Client: The target is thioredoxin from Pseudomonadota: MSEHNAVKTVSDASFESDVLQASQPVLLDFWAQWCAPCKQIAPILEELAQTYQGVQIAKINVEQHPATAARFGVRGIPTLILFKNGAVVEQIVGAPSKAKLEAFLEQHLSL

The starting minibinder is: SAEREEEDARVAEHLAHLILQAALAGEPHFYEKLRALLRRNARKLSPRRARRVLREILRDYRRLARENGIDTEEAERVFEEVIREV

In silico complex, binder last:
């Protein structure tokens, strides 16, 4: 239980090191406090963070940290972007089901 | 610089879409949240740059709100309030 699998909090200041320079794939959740669909997927993302060891699941608050969202053209939330080796691999706009998130991770991760 | 201005425009467009999404969702305390959002972003910038960015957000939001049938009168008063205090 010493493994760190919690959903990681990212800021505009930490995005480069936490996401682009990460040694493993990062699934980044763009969210805001007022966003009901964002709240719906939050517990699913926490659960997946415990389940999938080959990815770092992370979140960034787009009200507090708008530069990263703007950089990647995020216009609606939630938006989930998968990064590998500093590059965008794929994205999901909206609040997917757990099953869709699992299929997405299985498709893009070498497990 | 031209790069800085492009970044500011992208941030303004992003924030305008975020404000639109909140308005369409009927978020409680919308005008309080709008005021806080604008102030937070203005504080990151010099006064002149902040006024420019706030006006860009307003311009983008006004366009988006019009496209979606949303009245902007009260939101515009909040923008003017924050711009004035910069």
């Amino acid at each position: 239980m010493s493994e760190h699998n919690a959903v990681k909090t990212v800021s505009d200041a930490s995005f480069e090191s936490d996401v682009l320079q990460a040694s493993q794939p990062v699934l980044l959740d763009f969210w805001a406090q007022w966003c009901a669909p964002c709240k719906q997927i939050a517990p699913i993302l926490e659960e997946l963070a415990q389940t999938y060891q080959g990815v770092q699941i992370a979140k960034i608050n787009v009200e507090q940290h708008p530069a990263t969202a703007a950089r990647f053209g995020v216009r609606g939330i939630p938006t989930l972007i998968l990064f590998k080796n500093g590059a965008v691999v794929e994205q999901i706009v909206g609040a997917p089901s757990k099953a869709k998130l699992e299929a997405f991770l299985e498709q893009h991760l070498s497990l | 610089s031209a790069e800085r201005e492009e970044e500011d425009a992208r941030v303004a467009e992003h924030l305008a879409h975020l404000i639109l999404q909140a308005a369409l969702a009927g978020e409680p305390h919308f005008y309080e949240k709008l005021r806080a959002l604008l102030r937070r972003n203005a504080r990151k910038l010099s006064p002149r740059r902040a006024r420019r960015v706030l006006r860009e957000i307003l311009r983008d939001y006004r366009r988006l709100a019009r496209e979606n049938g949303i009245d902007t009168e009260e939101a515009e008063r909040v923008f003017e309030e924050v711009i004035r205090e910069v």

Consultant: Every structure and outcome discussed here comes from computational prediction, with no binding measured.

Client: The first round changes the binder's Q21, in helix 1. What does Q21K do?

Consultant: It ranks far worse. Q21 hydrogen bonds to the backbone of target I77, and with lysine the binder has no reliably predicted placement. An amide can both donate and accept hydrogen bonds, so it may suit that backbone in a way a charged amine cannot.

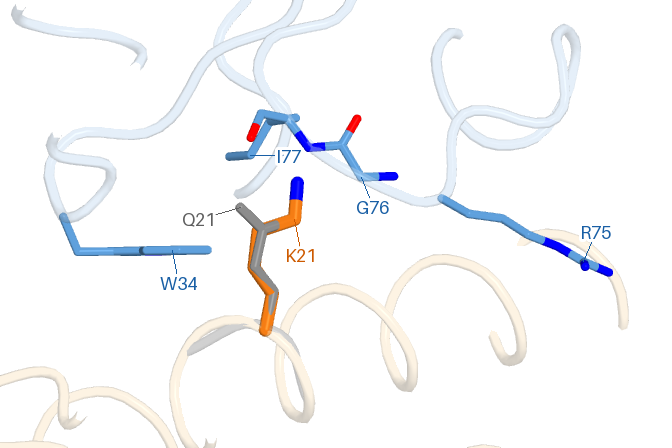
Q21K laid onto the earlier design's pose near target W34, R75, G76 and I77, with the old side chain gray, the new one orange and target residues blue. Only one of the repeated predictions is pictured each time, with dashes for its possible hydrogen bonds; the discussion ignores those that don't recur across predictions.

Client: And Q21L?

Consultant: Far worse as well, again with an uncertain pose. Leucine is close to glutamine in size, but its side chain cannot hydrogen bond to target I77. Filling the space appears insufficient.

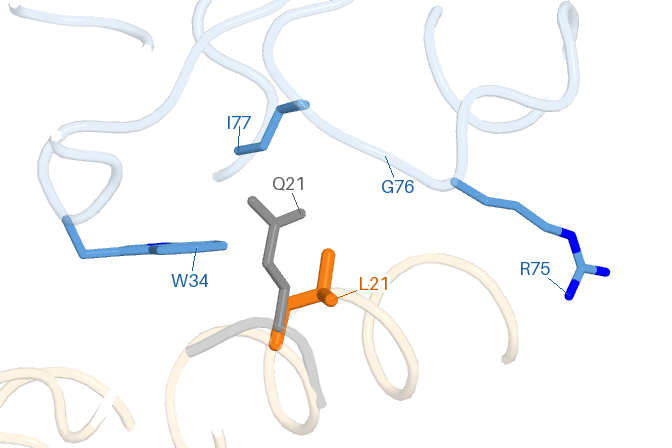
Q21L with target W34, R75, G76 and I77.

Client: How does K33N, in helix 2, fare?

Consultant: It ranks better and becomes the working design. The lysine only grazes target W34, and the shorter, neutral asparagine makes no lasting contact, so the contacts don't explain the gain.

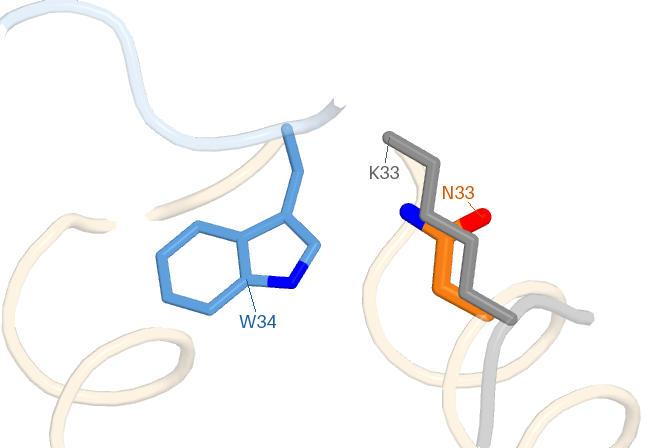
K33N beside target W34.

Client: What about E27K, in the binder's loop?

Consultant: That ranks far worse. The glutamate lies against target W34. Lysine does too, and adds a hydrogen bond to that residue's backbone. Perhaps positive charge is unwelcome here, but the contacts alone don't account for the drop.

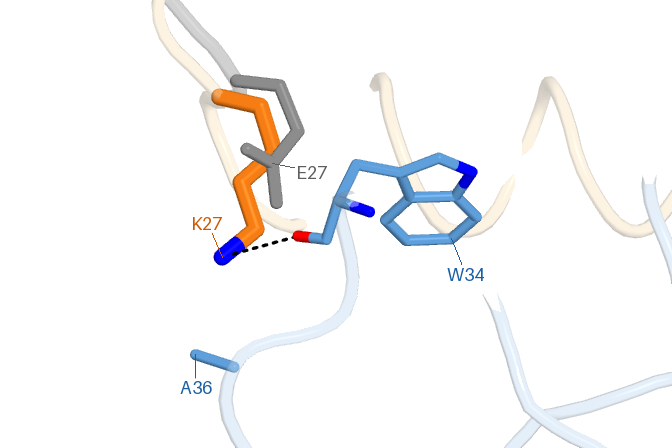
E27K near target W34 and A36.

Client: Back in helix 1, what happens with H17Q?

Consultant: The design ranks far worse. The histidine rests against target R75, while the glutamine variant has no dependable pose. The ring may give arginine's flat tip a better surface to lie on than a small amide does.

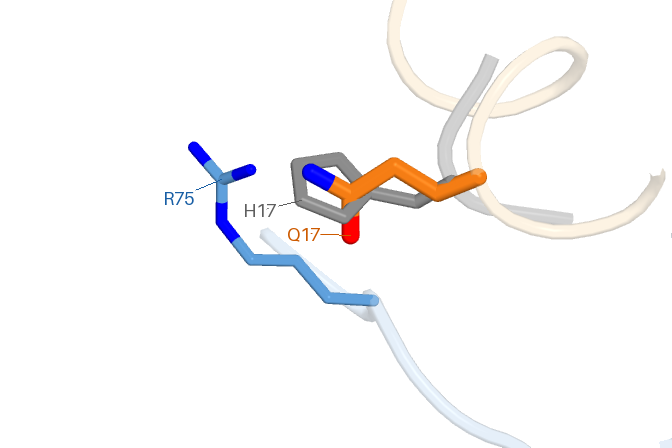
H17Q beside target R75.

Client: And Q21V?

Consultant: Valine ranks far worse. In the working design, Q21 touches target W34 and I77 as well as bonding to the I77 backbone. Valine is short and nonpolar, so it cannot supply that bond, and the binder's position becomes uncertain.

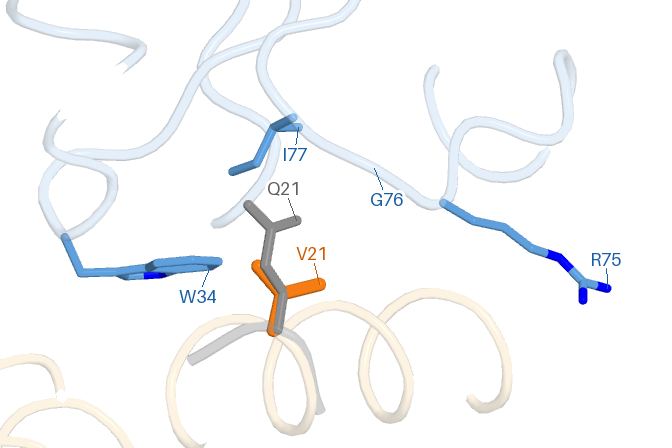
Q21V with target W34, R75, G76 and I77.

Client: What does E56A do, in helix 3?

Consultant: It ranks better, so the working design now carries K33N and E56A. Neither side chain has a persistent contact with the target. Alanine favors helices and might steady the binder's own fold, though that is only an inference.

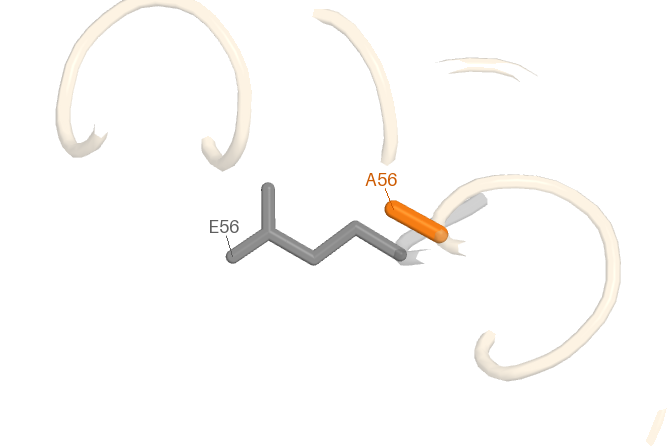
E56A, with no target residue close enough to be drawn.

Client: How does N33S compare, at the position changed earlier?

Consultant: It ranks worse, and asparagine stays. In the current model, binder N33 just brushes target W34, whereas serine has no regular contact. That is a thin explanation, since lysine also brushes W34 and ranks below asparagine.

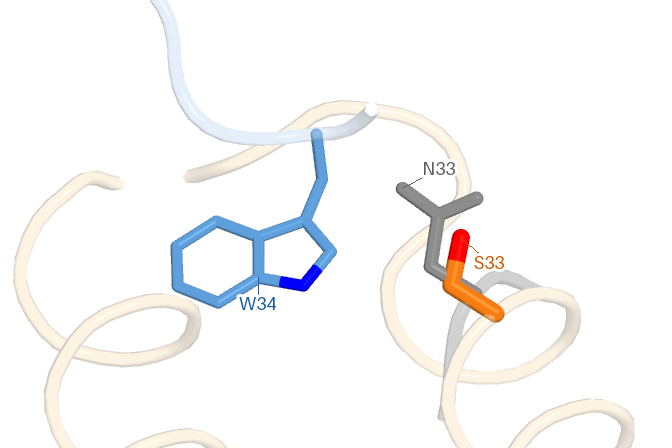
N33S beside target W34.

Client: What comes of H14F, in helix 1?

Consultant: This ranks far better and joins the working design. The histidine sits among target V62, P66, A69 and A70, with a hydrogen bond to the backbone of V74. Phenylalanine gives up that bond but keeps those neighbors and nestles against V74 too. Binder V11 also gains contact with target A67. The pocket is lined with nonpolar side chains, so a hydrophobic ring probably fits it better than a polar one.

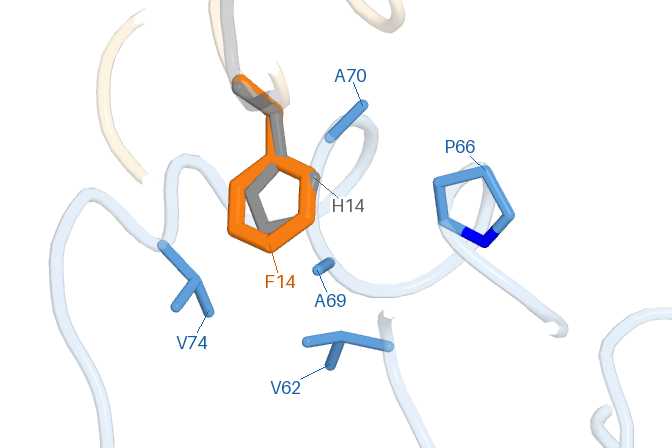
H14F among target V62, P66, A69, A70 and V74.

Client: What if the change is Q21D?

Consultant: It ranks far worse. Aspartate still touches target W34, and binder L18 picks up target E63, but the contact with I77 and its backbone hydrogen bond both disappear. Aspartate is shorter than glutamine and cannot donate a hydrogen bond when charged, which may explain the loss.

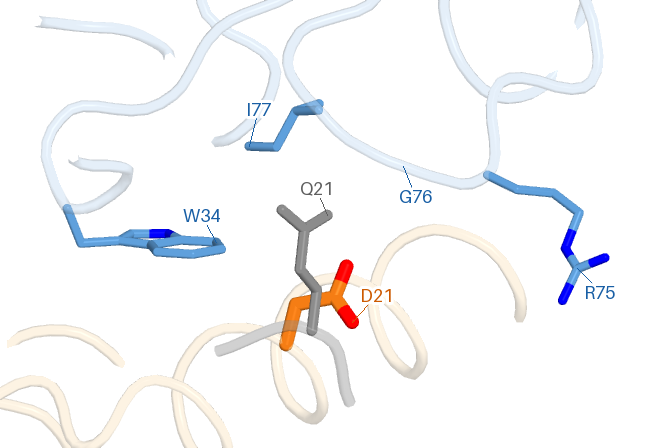
Q21D with target W34, R75, G76 and I77.

Client: And L18W, also in helix 1?

Consultant: Tryptophan ranks far worse. The leucine fits against target W34, V62 and I77. The larger ring keeps V62 and I77, reaches A32 and hydrogen bonds to E63, but leaves W34, which binder N33 now touches. Meanwhile, binder V11 loses target A70, and binder Q21 loses both W34 and its bond to I77. The extra bulk seems to push the helix out of its seat.

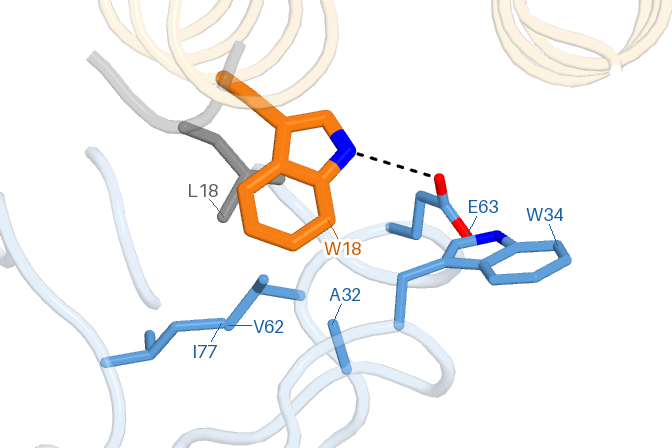
L18W among target A32, W34, V62, E63 and I77.

Client: How about E13R, earlier in that helix?

Consultant: The ranking is about the same, so the working design keeps glutamate. A salt bridge to target R75 gives way to positive charges sitting close together. That reversal is tolerated, suggesting the bridge contributes little.

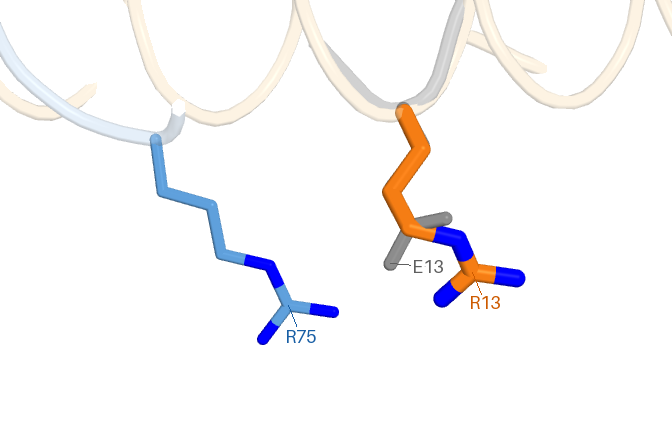
E13R beside target R75.

Client: And E13Y?

Consultant: It too ranks about level and is not kept. Tyrosine leans against target R75 in place of the salt bridge. With acidic, basic and aromatic side chains faring alike, this position looks permissive.

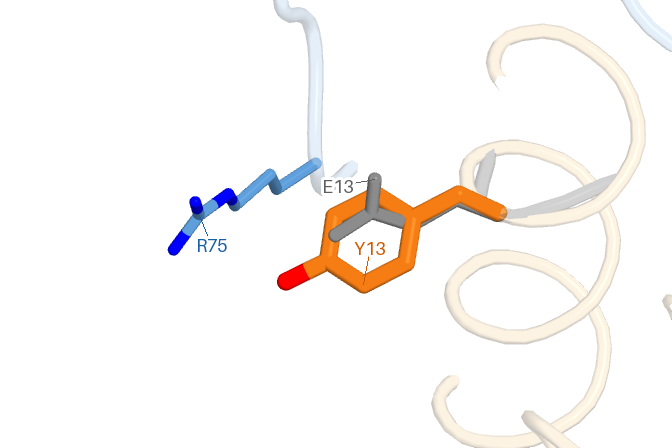
E13Y beside target R75.

Client: What does L37R do in helix 2?

Consultant: The rank hardly moves, and leucine stays. Arginine preserves leucine's contact with target E63 and adds a salt bridge to it. Binder R40 also gains a salt bridge to E63 and a hydrogen bond to its backbone. Competition from water may leave these pairings with little net benefit.

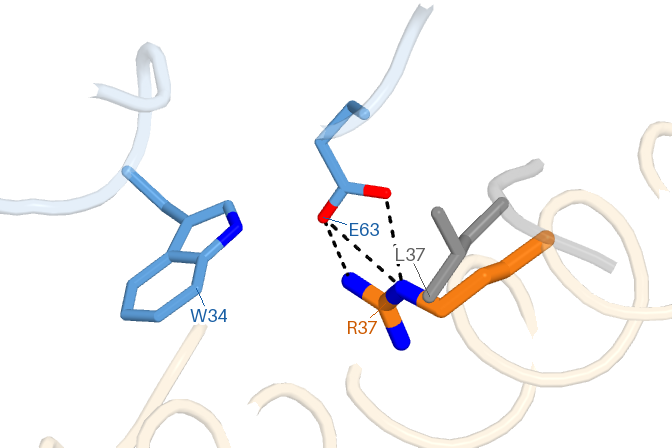
L37R near target W34 and E63.

Client: In the loop, how does E27S fare?

Consultant: About the same, so it is not carried forward. Serine only skims target W34, where glutamate lies against it. Neither that fuller contact nor the negative charge seems essential, so the trouble with E27K probably comes from something lysine introduces.

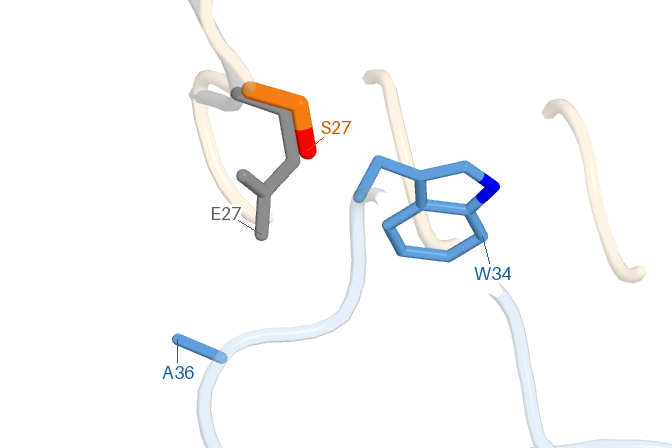
E27S near target W34 and A36.

Client: And H17R?

Consultant: It ranks roughly even, and histidine remains. Arginine keeps the contact with target R75 despite their like charges, while binder E13 loses its salt bridge to R75. Arginines can stack through their broad, flat tips, which may be why this side chain stands in for histidine where glutamine does not.

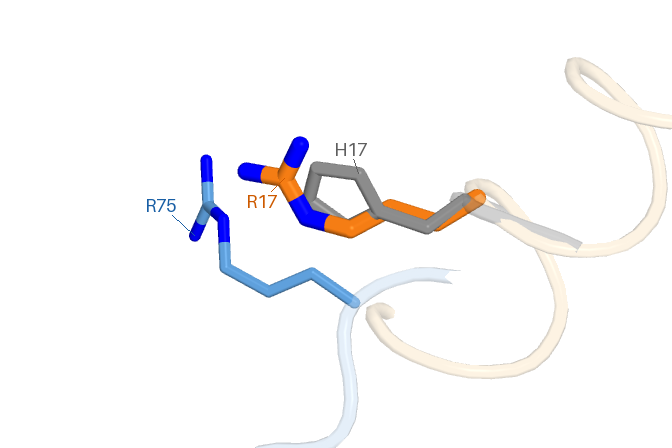
H17R beside target R75.

Client: Which design comes out best overall?

Consultant: The one combining K33N, E56A and H14F. It ranks far better than the start, and its interface is predicted with confidence. Its sequence is: SAEREEEDARVAEFLAHLILQAALAGEPHFYENLRALLRRNARKLSPRRARRVLRAILRDYRRLARENGIDTEEAERVFEEVIREV

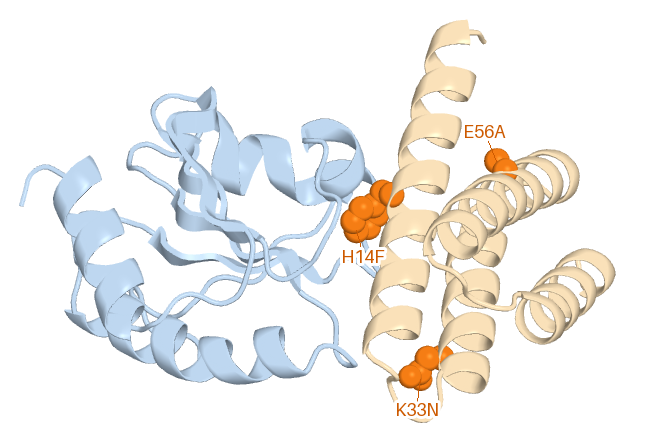
The final complex, with the target pale blue, the binder pale orange and the side chains that differ from the start as orange spheres.

Client: So what does this target want from a binder?

Consultant: The predictions favor an interface carried by helix 1. They prefer phenylalanine at binder position 14, in the nonpolar pocket of target V62, P66, A69, A70 and V74. They favor leucine over bulky tryptophan at 18, against target W34, V62 and I77, and glutamine at 21, bonded to the I77 backbone. Position 17 does best with histidine or arginine against target R75.

Around these, binder V11 and L15 cover target P66, A22 meets target W34, and R40 and K44 engage target Q64, though no round changes them. Positions 13 and 37 accept the alternatives tried, and 27 accepts serine. Asparagine at 33 and alanine at 56 are favored for reasons the contacts leave unclear.

The predictions argue against replacing binder Q21, enlarging L18 to tryptophan, or putting glutamine at 17 or lysine at 27. They also give little reason to add salt bridges for their own sake.